# Designing a minibinder for a Pseudonocardia anti-anti-sigma factor

Target, an anti-anti-sigma factor from Pseudonocardia (possibly a single domain of it): MTRPRPHTHVMLVEKREHPTGAVLLTIHGEIDAATSPALERRLRDYSGTTDRVVLDLREVTFLSVHAITMLTATHTHAASRGTALQLIVGRGSPVERALLVTDRLHPSPLAITITDER

Starting design, a minibinder of 93 residues: NEDVEVAKEGLKIYKKYRKKYPGKKEKKIALALALKELLKEKNVKISDEIIDDLRNGDDFIFSAVLLSKELREKGEYPVLYAFQFMYHMYLND

The two are predicted to dock like this:
């Protein structure tokens, strides 16, 4: 029996625009070295085109250290072009755990909103 | 914090093997050996096939993603983050 390849079931991005012009990206699945390049490209496309990108990570089941590093670099790039990147993270989630351990080793300027799950 | 302490241990082990295997073509060997040592020290069982694929396989990203999924499925989060930090350092070497 052949094991399915993980990259075929990894990440879905849903986009909405808020009436204020902010862009909301809701991510499902996993953000890792395989999926990060596509997400990075999308985030960079919005840099300088809107005041704020909200990245909703509550449906993300895994966030790699590589992906956190990519988000940090993207935050800096977007900020230089006038775009704030803001992360929504579920309390007690695997994403929160990854962000905490990474911040303890490599503090990050990421703007993170921790919320109770719905 | 166990996650942080194990991650520091993993990075130390990786740096040790990079001194022994300093060439750019030797990065995979250093990562695989560091991972094997960490897994043994933490008594975590991962199939040799996955570790061999990381060292020798044609698709390094796929192998790293698969390893991370298996560690997560086993609930081995301190080792998972240690591998993620070693992998991050590997990518930037």

The site on the target includes a flexible-looking N-terminal loop with Arg3 and Pro6, loop residues Glu30, Ala33 and Phe62, and helical surfaces around Val65 and from Arg97 to Leu105. The binder's helix 1 lies against the Arg97 to Leu105 stretch, helix 4 meets the loops, and helix 5 spans the middle.

All structures and outcomes here come from computational prediction, not measurement, and real binding may differ. Each step mutates the reference, meaning the best design so far, and is judged against it.

## Helices 1, 4 and 5 across the site

Step 1, A64G, leaves predicted binding unchanged. Neither alanine nor glycine at this helix 4 position holds a contact with the target. Binder Asp53 settles against target Arg3, to no evident benefit, and the starting design remains the reference.

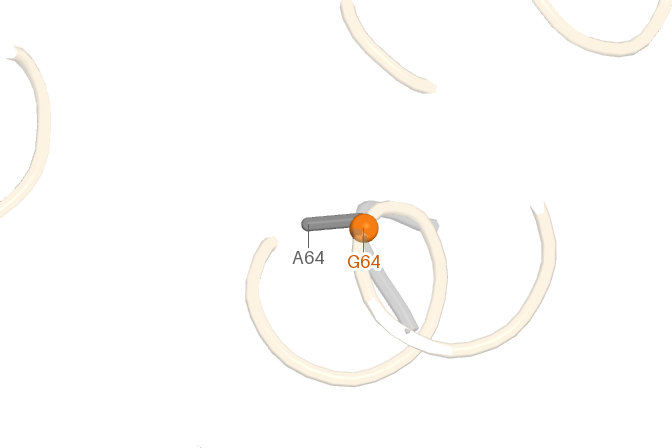
A64G, with no target residue near enough to draw; in the close-ups, old side chains are gray, new ones orange and target residues blue. Only one of the repeated predictions is pictured each time, with dashes for its possible hydrogen bonds; the text goes by what most predictions agree on, which may be fewer bonds.

Step 2 combines L66E and Q84R, and predicted binding is far weaker. Binder Leu66 only grazes target Arg3, whereas Gln84, on helix 5, rests against target Phe62, Ser64 and Val65 and hydrogen bonds to the Val65 backbone. The variant has no reliable placement on the target. A long, charged arginine may not fit the glutamine's niche, but glutamate replacing leucine could also disturb helix 4.

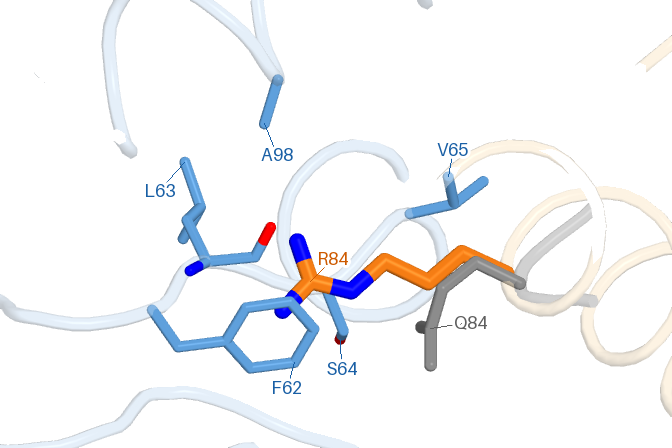
Q84R, laid onto the earlier design's pose, with target Phe62, Ser64, Val65 and Ala98.

In step 3, V4K with D59E is predicted to diminish binding sharply. Binder Val4 sits among target Val101, Arg104 and Leu105, while the binder's loop residue Asp59 hardly reaches target Arg5. No convincing complex emerges. Lysine is the likelier culprit, since it brings positive charge to a largely hydrophobic patch beside an arginine, though neither mutation is tested alone.

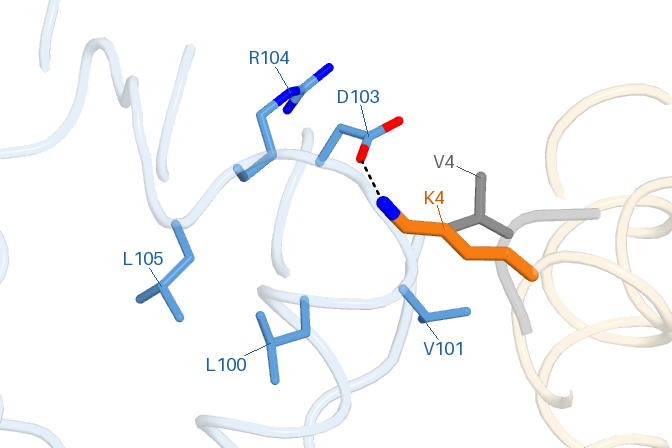
V4K beside target Val101, Arg104 and Leu105.

Step 4, D3S with V4A, also brings a large predicted loss. In the reference, binder Asp3 forms a salt bridge with target Arg97 and touches Val101. Removing that charge while shrinking Val4 plausibly loosens the start of helix 1, and the binder's position becomes uncertain.

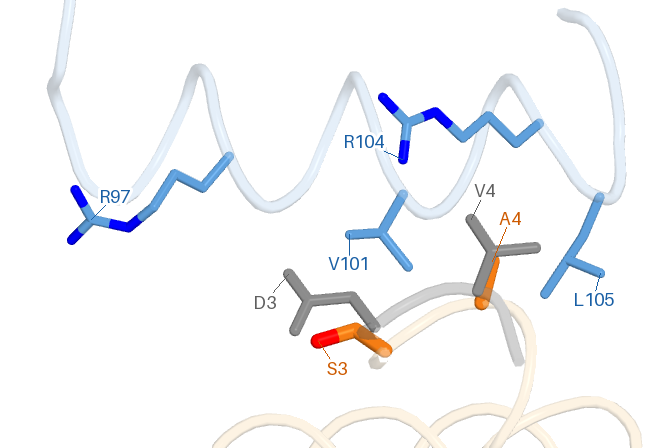
D3S and V4A with target Arg97, Val101, Arg104 and Leu105.

Step 5 pairs R72V with L80Y, and the variant is expected to be a much weaker binder. Binder Arg72 and Leu80 both lean on target Phe62, and Arg72 also pairs with target Glu30. Valine cannot make that salt bridge, and tyrosine may crowd the phenyl ring. With no dependable model of the complex, the two effects cannot be separated.

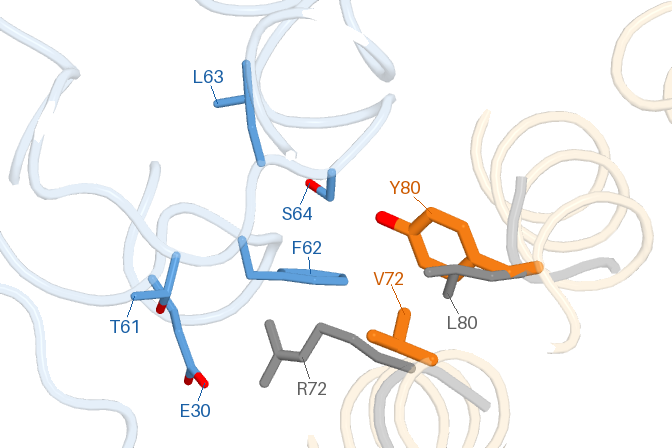
R72V and L80Y around target Glu30 and Phe62.

## The target's loops and central surface

With F62E and K69R in step 6, predicted binding is stronger. On the binder's helix 4, Glu62 lies against target Arg5 and Pro6 as the phenylalanine did, and its charge may suit this arginine-rich segment. Binder Arg69 keeps the lysine's salt bridge to target Glu30 and adds packing and a hydrogen bond with target His9. Either mutation could be responsible, and both enter the reference.

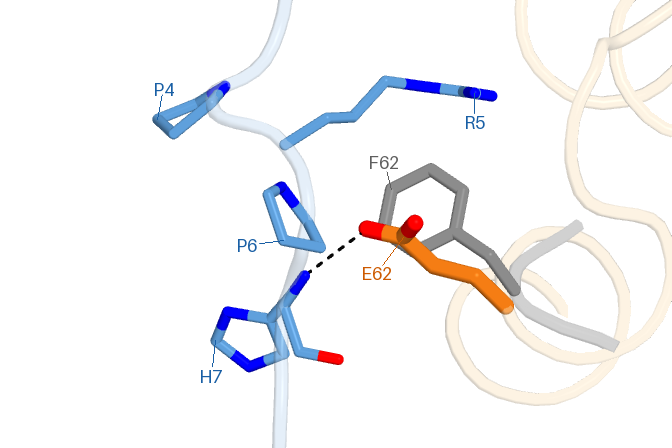
F62E alongside target Pro4, Arg5, Pro6 and His7.

Step 7, F85L, is predicted to diminish binding. Binder Phe85 reaches target Val65, Val101, Thr102, Leu105 and His106, whereas leucine retains only Val65 and Leu105. The smaller side chain apparently underfills this space, so phenylalanine stays.

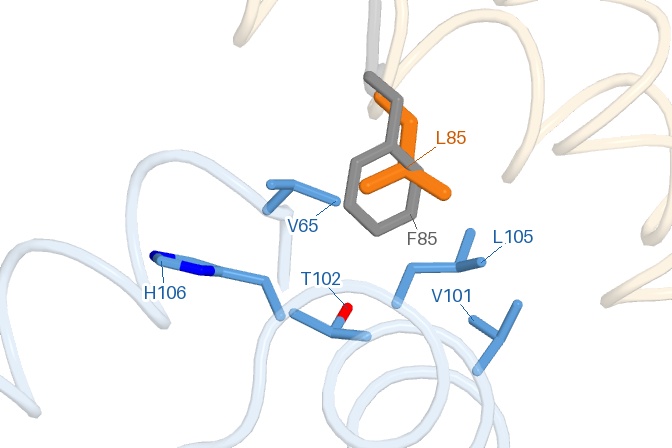
F85L among target Val65, Val101, Thr102, Leu105 and His106.

Step 8, E62N with R69K, has no appreciable effect on predicted binding. Binder Asn62 keeps target Pro6 but lets go of Arg5, and binder Lys69 touches target His7 in place of His9 and Glu30. The reference is retained, but the tie suggests that neither a negative charge at binder position 62 nor the His9 hydrogen bond is essential.

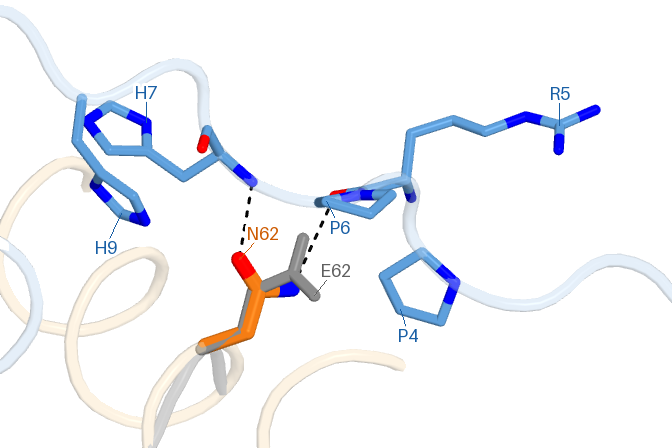
E62N near target Arg5, Pro6, His7 and His9.

Step 9 introduces E49F and Q84Y, for a large predicted loss. Binder Glu49, on helix 3, only brushes target Arg3, while Gln84 is tucked against target Ser64 and Val65 with its backbone hydrogen bond. The variant cannot be placed with confidence. As in step 2, a bulkier residue at position 84 may be to blame, although a second mutation again clouds the inference.

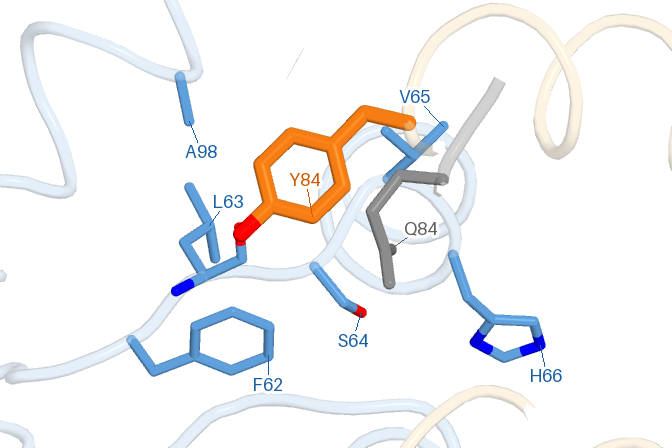
Q84Y with target Phe62, Ser64, Val65 and His66.

## The binder's N terminus and helix 5

In step 10, D3W leaves predicted binding about level. Binder Trp3 gives up the salt bridge to target Arg97 but lies against both Arg97 and Val101. Binder Tyr77 and Tyr81 leave Arg97, and Tyr81 gains contacts with target Phe62, Val65 and the Leu63 backbone. Packing seems to compensate for the lost charge pair, and the reference keeps Asp3.

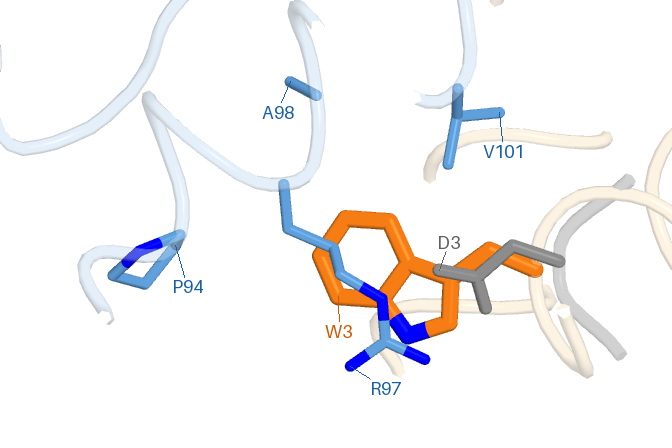
D3W against target Arg97 and Val101.

Step 11, N1D, is predicted to boost binding. Binder Asn1 scarcely touches target Arg104, but the similarly sized aspartate forms a salt bridge with target Arg97. Binder Asp3 also closes on Arg97, and Val4 on target Leu105. The added charge pair probably anchors the N terminus, outweighing losses such as the hydrogen bond from binder Arg69 to target His9. Asp1 joins the reference.

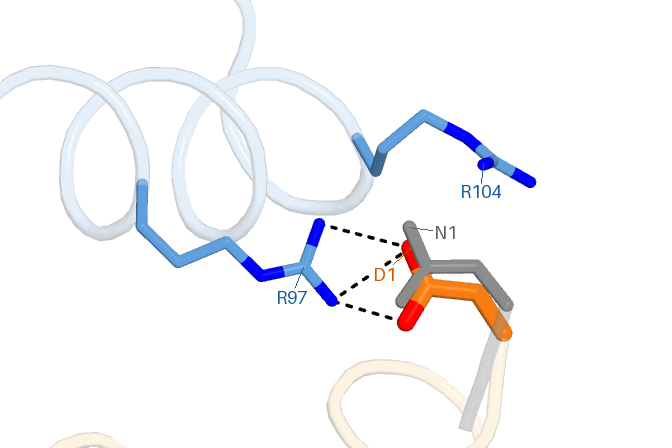
N1D with target Arg97 and Arg104.

Step 12, L11M with L80V, gives neither a predicted gain nor a loss. Binder Met11 stays at the fringe of target Leu105, as the leucine did, and binder Val80 still meets target Phe62. A smaller aliphatic residue thus appears sufficient at position 80. Neither mutation is kept.

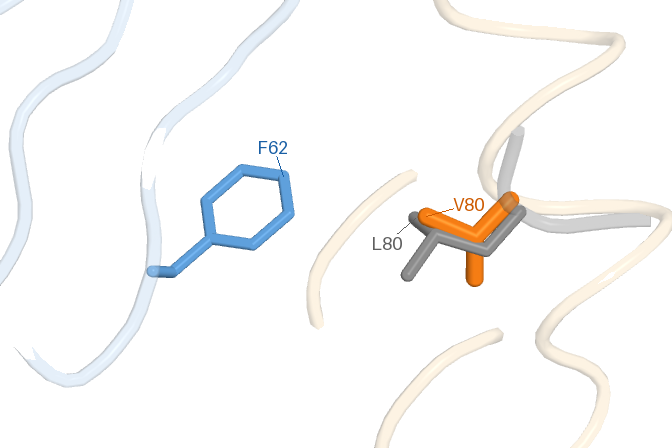
L80V next to target Phe62.

Step 13 combines E49W and H88N, and this variant is expected to be a stronger binder. Binder Glu49, by now salt-bridged to target Arg3, gives way to a tryptophan that covers Arg3 and Pro4. Binder His88 rests on target Val65 and Thr69; asparagine keeps Val65, adds His66 and hydrogen bonds to Thr69. Either the broad indole surface or the new hydrogen bond may offset the lost salt bridges, which include binder Asp53 to target Arg5. Both mutations are carried forward.

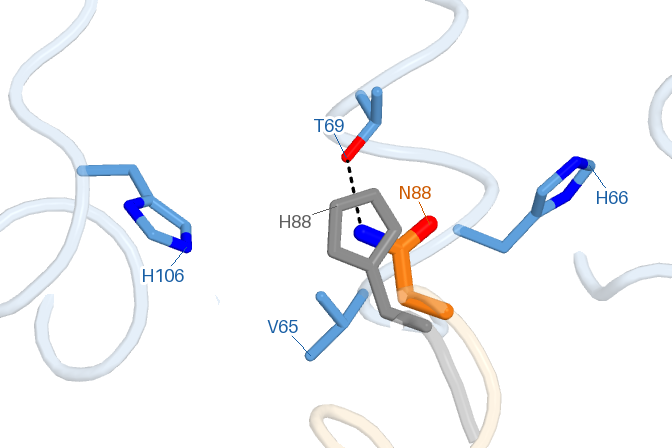
H88N with target Val65, His66, Thr69 and His106.

After Y87F in step 14, predicted binding is essentially the same. Either ring at this binder position lies on target Ala33, so the hydroxyl seems dispensable. The reference keeps tyrosine.

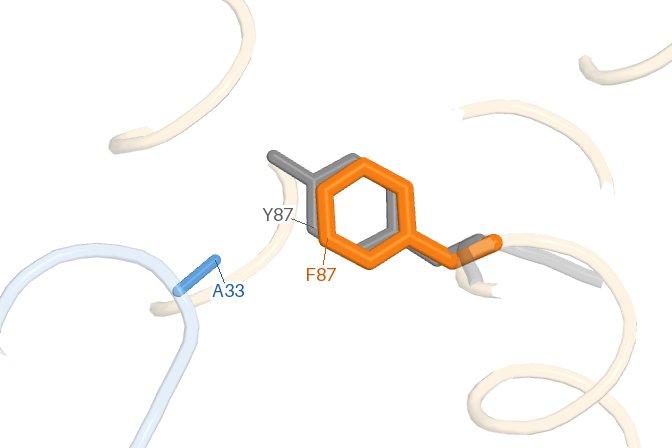
Y87F beside target Ala33.

## Around target Leu105, Val65 and Arg97

Step 15, A7I, makes predicted binding much weaker. Binder Ala7 is barely within reach of target Leu105, and isoleucine packs against it. However, binder Val4 loses target Val101, Asp3 loses its packing on Arg97, and Asp1 switches its salt bridge from Arg97 to Arg104. The branched side chain probably wedges helix 1 out of position, so a new contact comes at the expense of better ones.

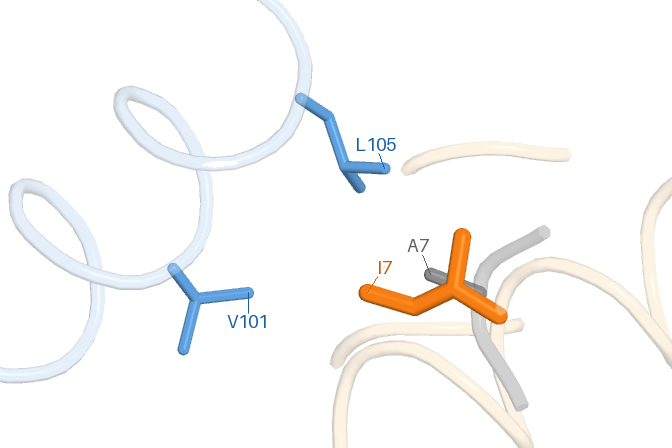
A7I facing target Val101 and Leu105.

Step 16, K8R, is neutral for predicted binding. Both long side chains at this helix 1 position lie against target Leu105, presumably through their aliphatic stems. Binder Lys8 is retained.

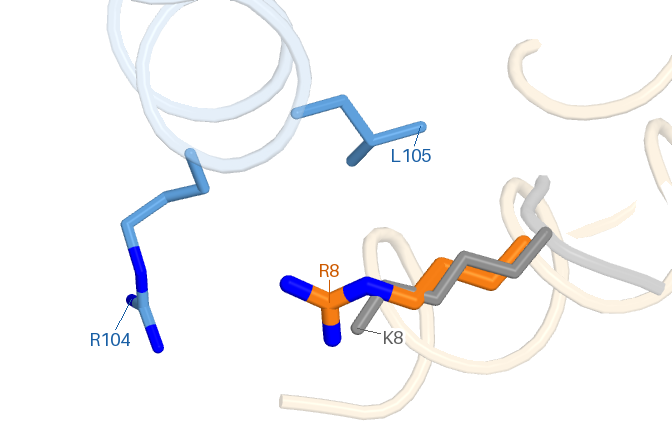
K8R near target Arg104 and Leu105.

Q84D, in step 17, produces a predicted loss. Binder Asp84 preserves the contacts with target Ser64 and Val65, including the backbone hydrogen bond, but no longer reaches target Phe62. Its shorter length, or the cost of burying a charge, may explain the decline. Together with steps 2 and 9, this suggests a niche suited to a neutral polar side chain of glutamine's size.

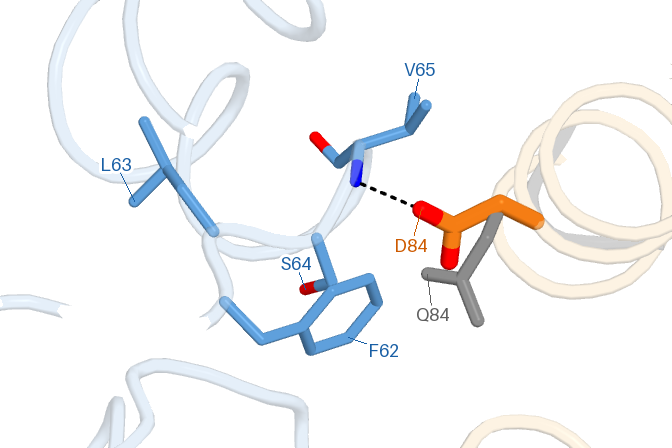
Q84D with target Phe62, Leu63, Ser64 and Val65.

Step 18, D1Q, is predicted to diminish binding greatly. Binder Gln1 makes no lasting contact, so the salt bridge to target Arg97 disappears, and binder Asp3 no longer packs on that arginine, although Tyr77 returns to it. Both neutral amides tried at position 1 fare worse than aspartate, which points to charge as the useful feature.

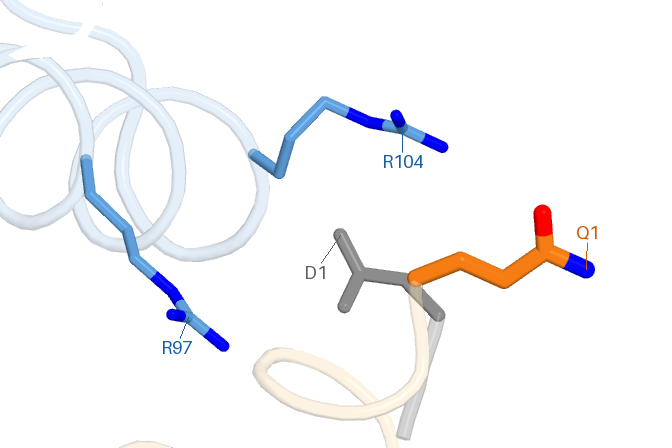
D1Q with target Arg97 and Arg104.

Step 19, G10A with D48E, leaves predicted binding where it was. Binder position 10 has no stable target contact with either residue, and binder Glu48 loses only the aspartate's glancing touch on target Met1. The reference is unchanged.

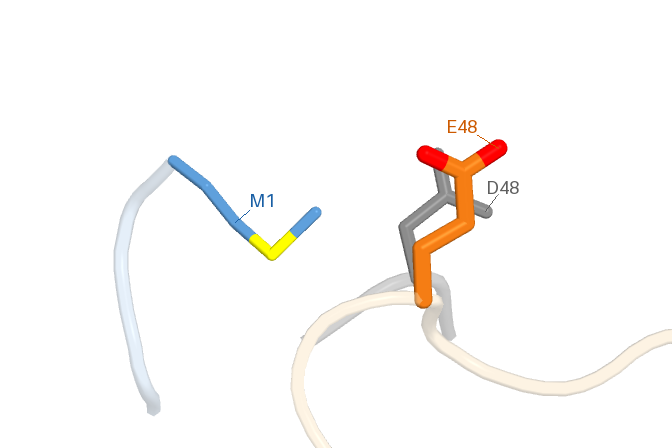
D48E near target Met1.

## The complete interface

The best design is the reference established in step 13, carrying N1D, E49W, F62E, K69R and H88N. Its predicted binding is far stronger than that of the starting design, and its interface is modelled with confidence.

Final design: DEDVEVAKEGLKIYKKYRKKYPGKKEKKIALALALKELLKEKNVKISDWIIDDLRNGDDFIESAVLLSRELREKGEYPVLYAFQFMYNMYLND

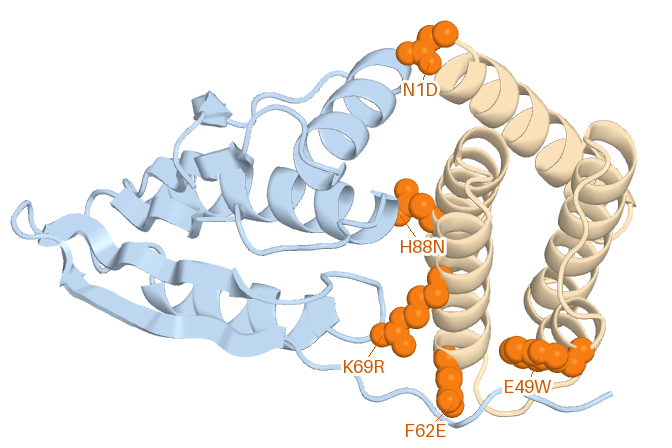
The final complex, with the target pale blue, the binder pale orange and side chains that differ from the start as orange spheres.

## What the target wants from a binder

The predictions favor aspartate at binder position 1, paired with target Arg97, and a small residue at position 7, where helix 1 passes target Leu105. In the center, they favor binder Phe85 filling the space between target Val65 and Leu105, and a neutral Gln84 that hydrogen bonds to the Val65 backbone while reaching target Phe62.

Evidence from paired mutations is less direct. It supports keeping hydrophobic Val4 against target Val101 and Leu105, Arg72 against target Glu30, and an aliphatic residue at position 80 against target Phe62. Binder Trp49, on target Arg3 and Pro4, and Asn88, hydrogen bonded to target Thr69, are favored together, as are Glu62 and Arg69, though that last pair has an equally good alternative. Binder positions 3, 8 and 87 tolerate substitutions that maintain packing.

The changes to avoid, according to the predictions, are removing the charge at binder position 1, adding bulk at 7, shrinking the side chain at 85, and putting a charged or larger residue at 84.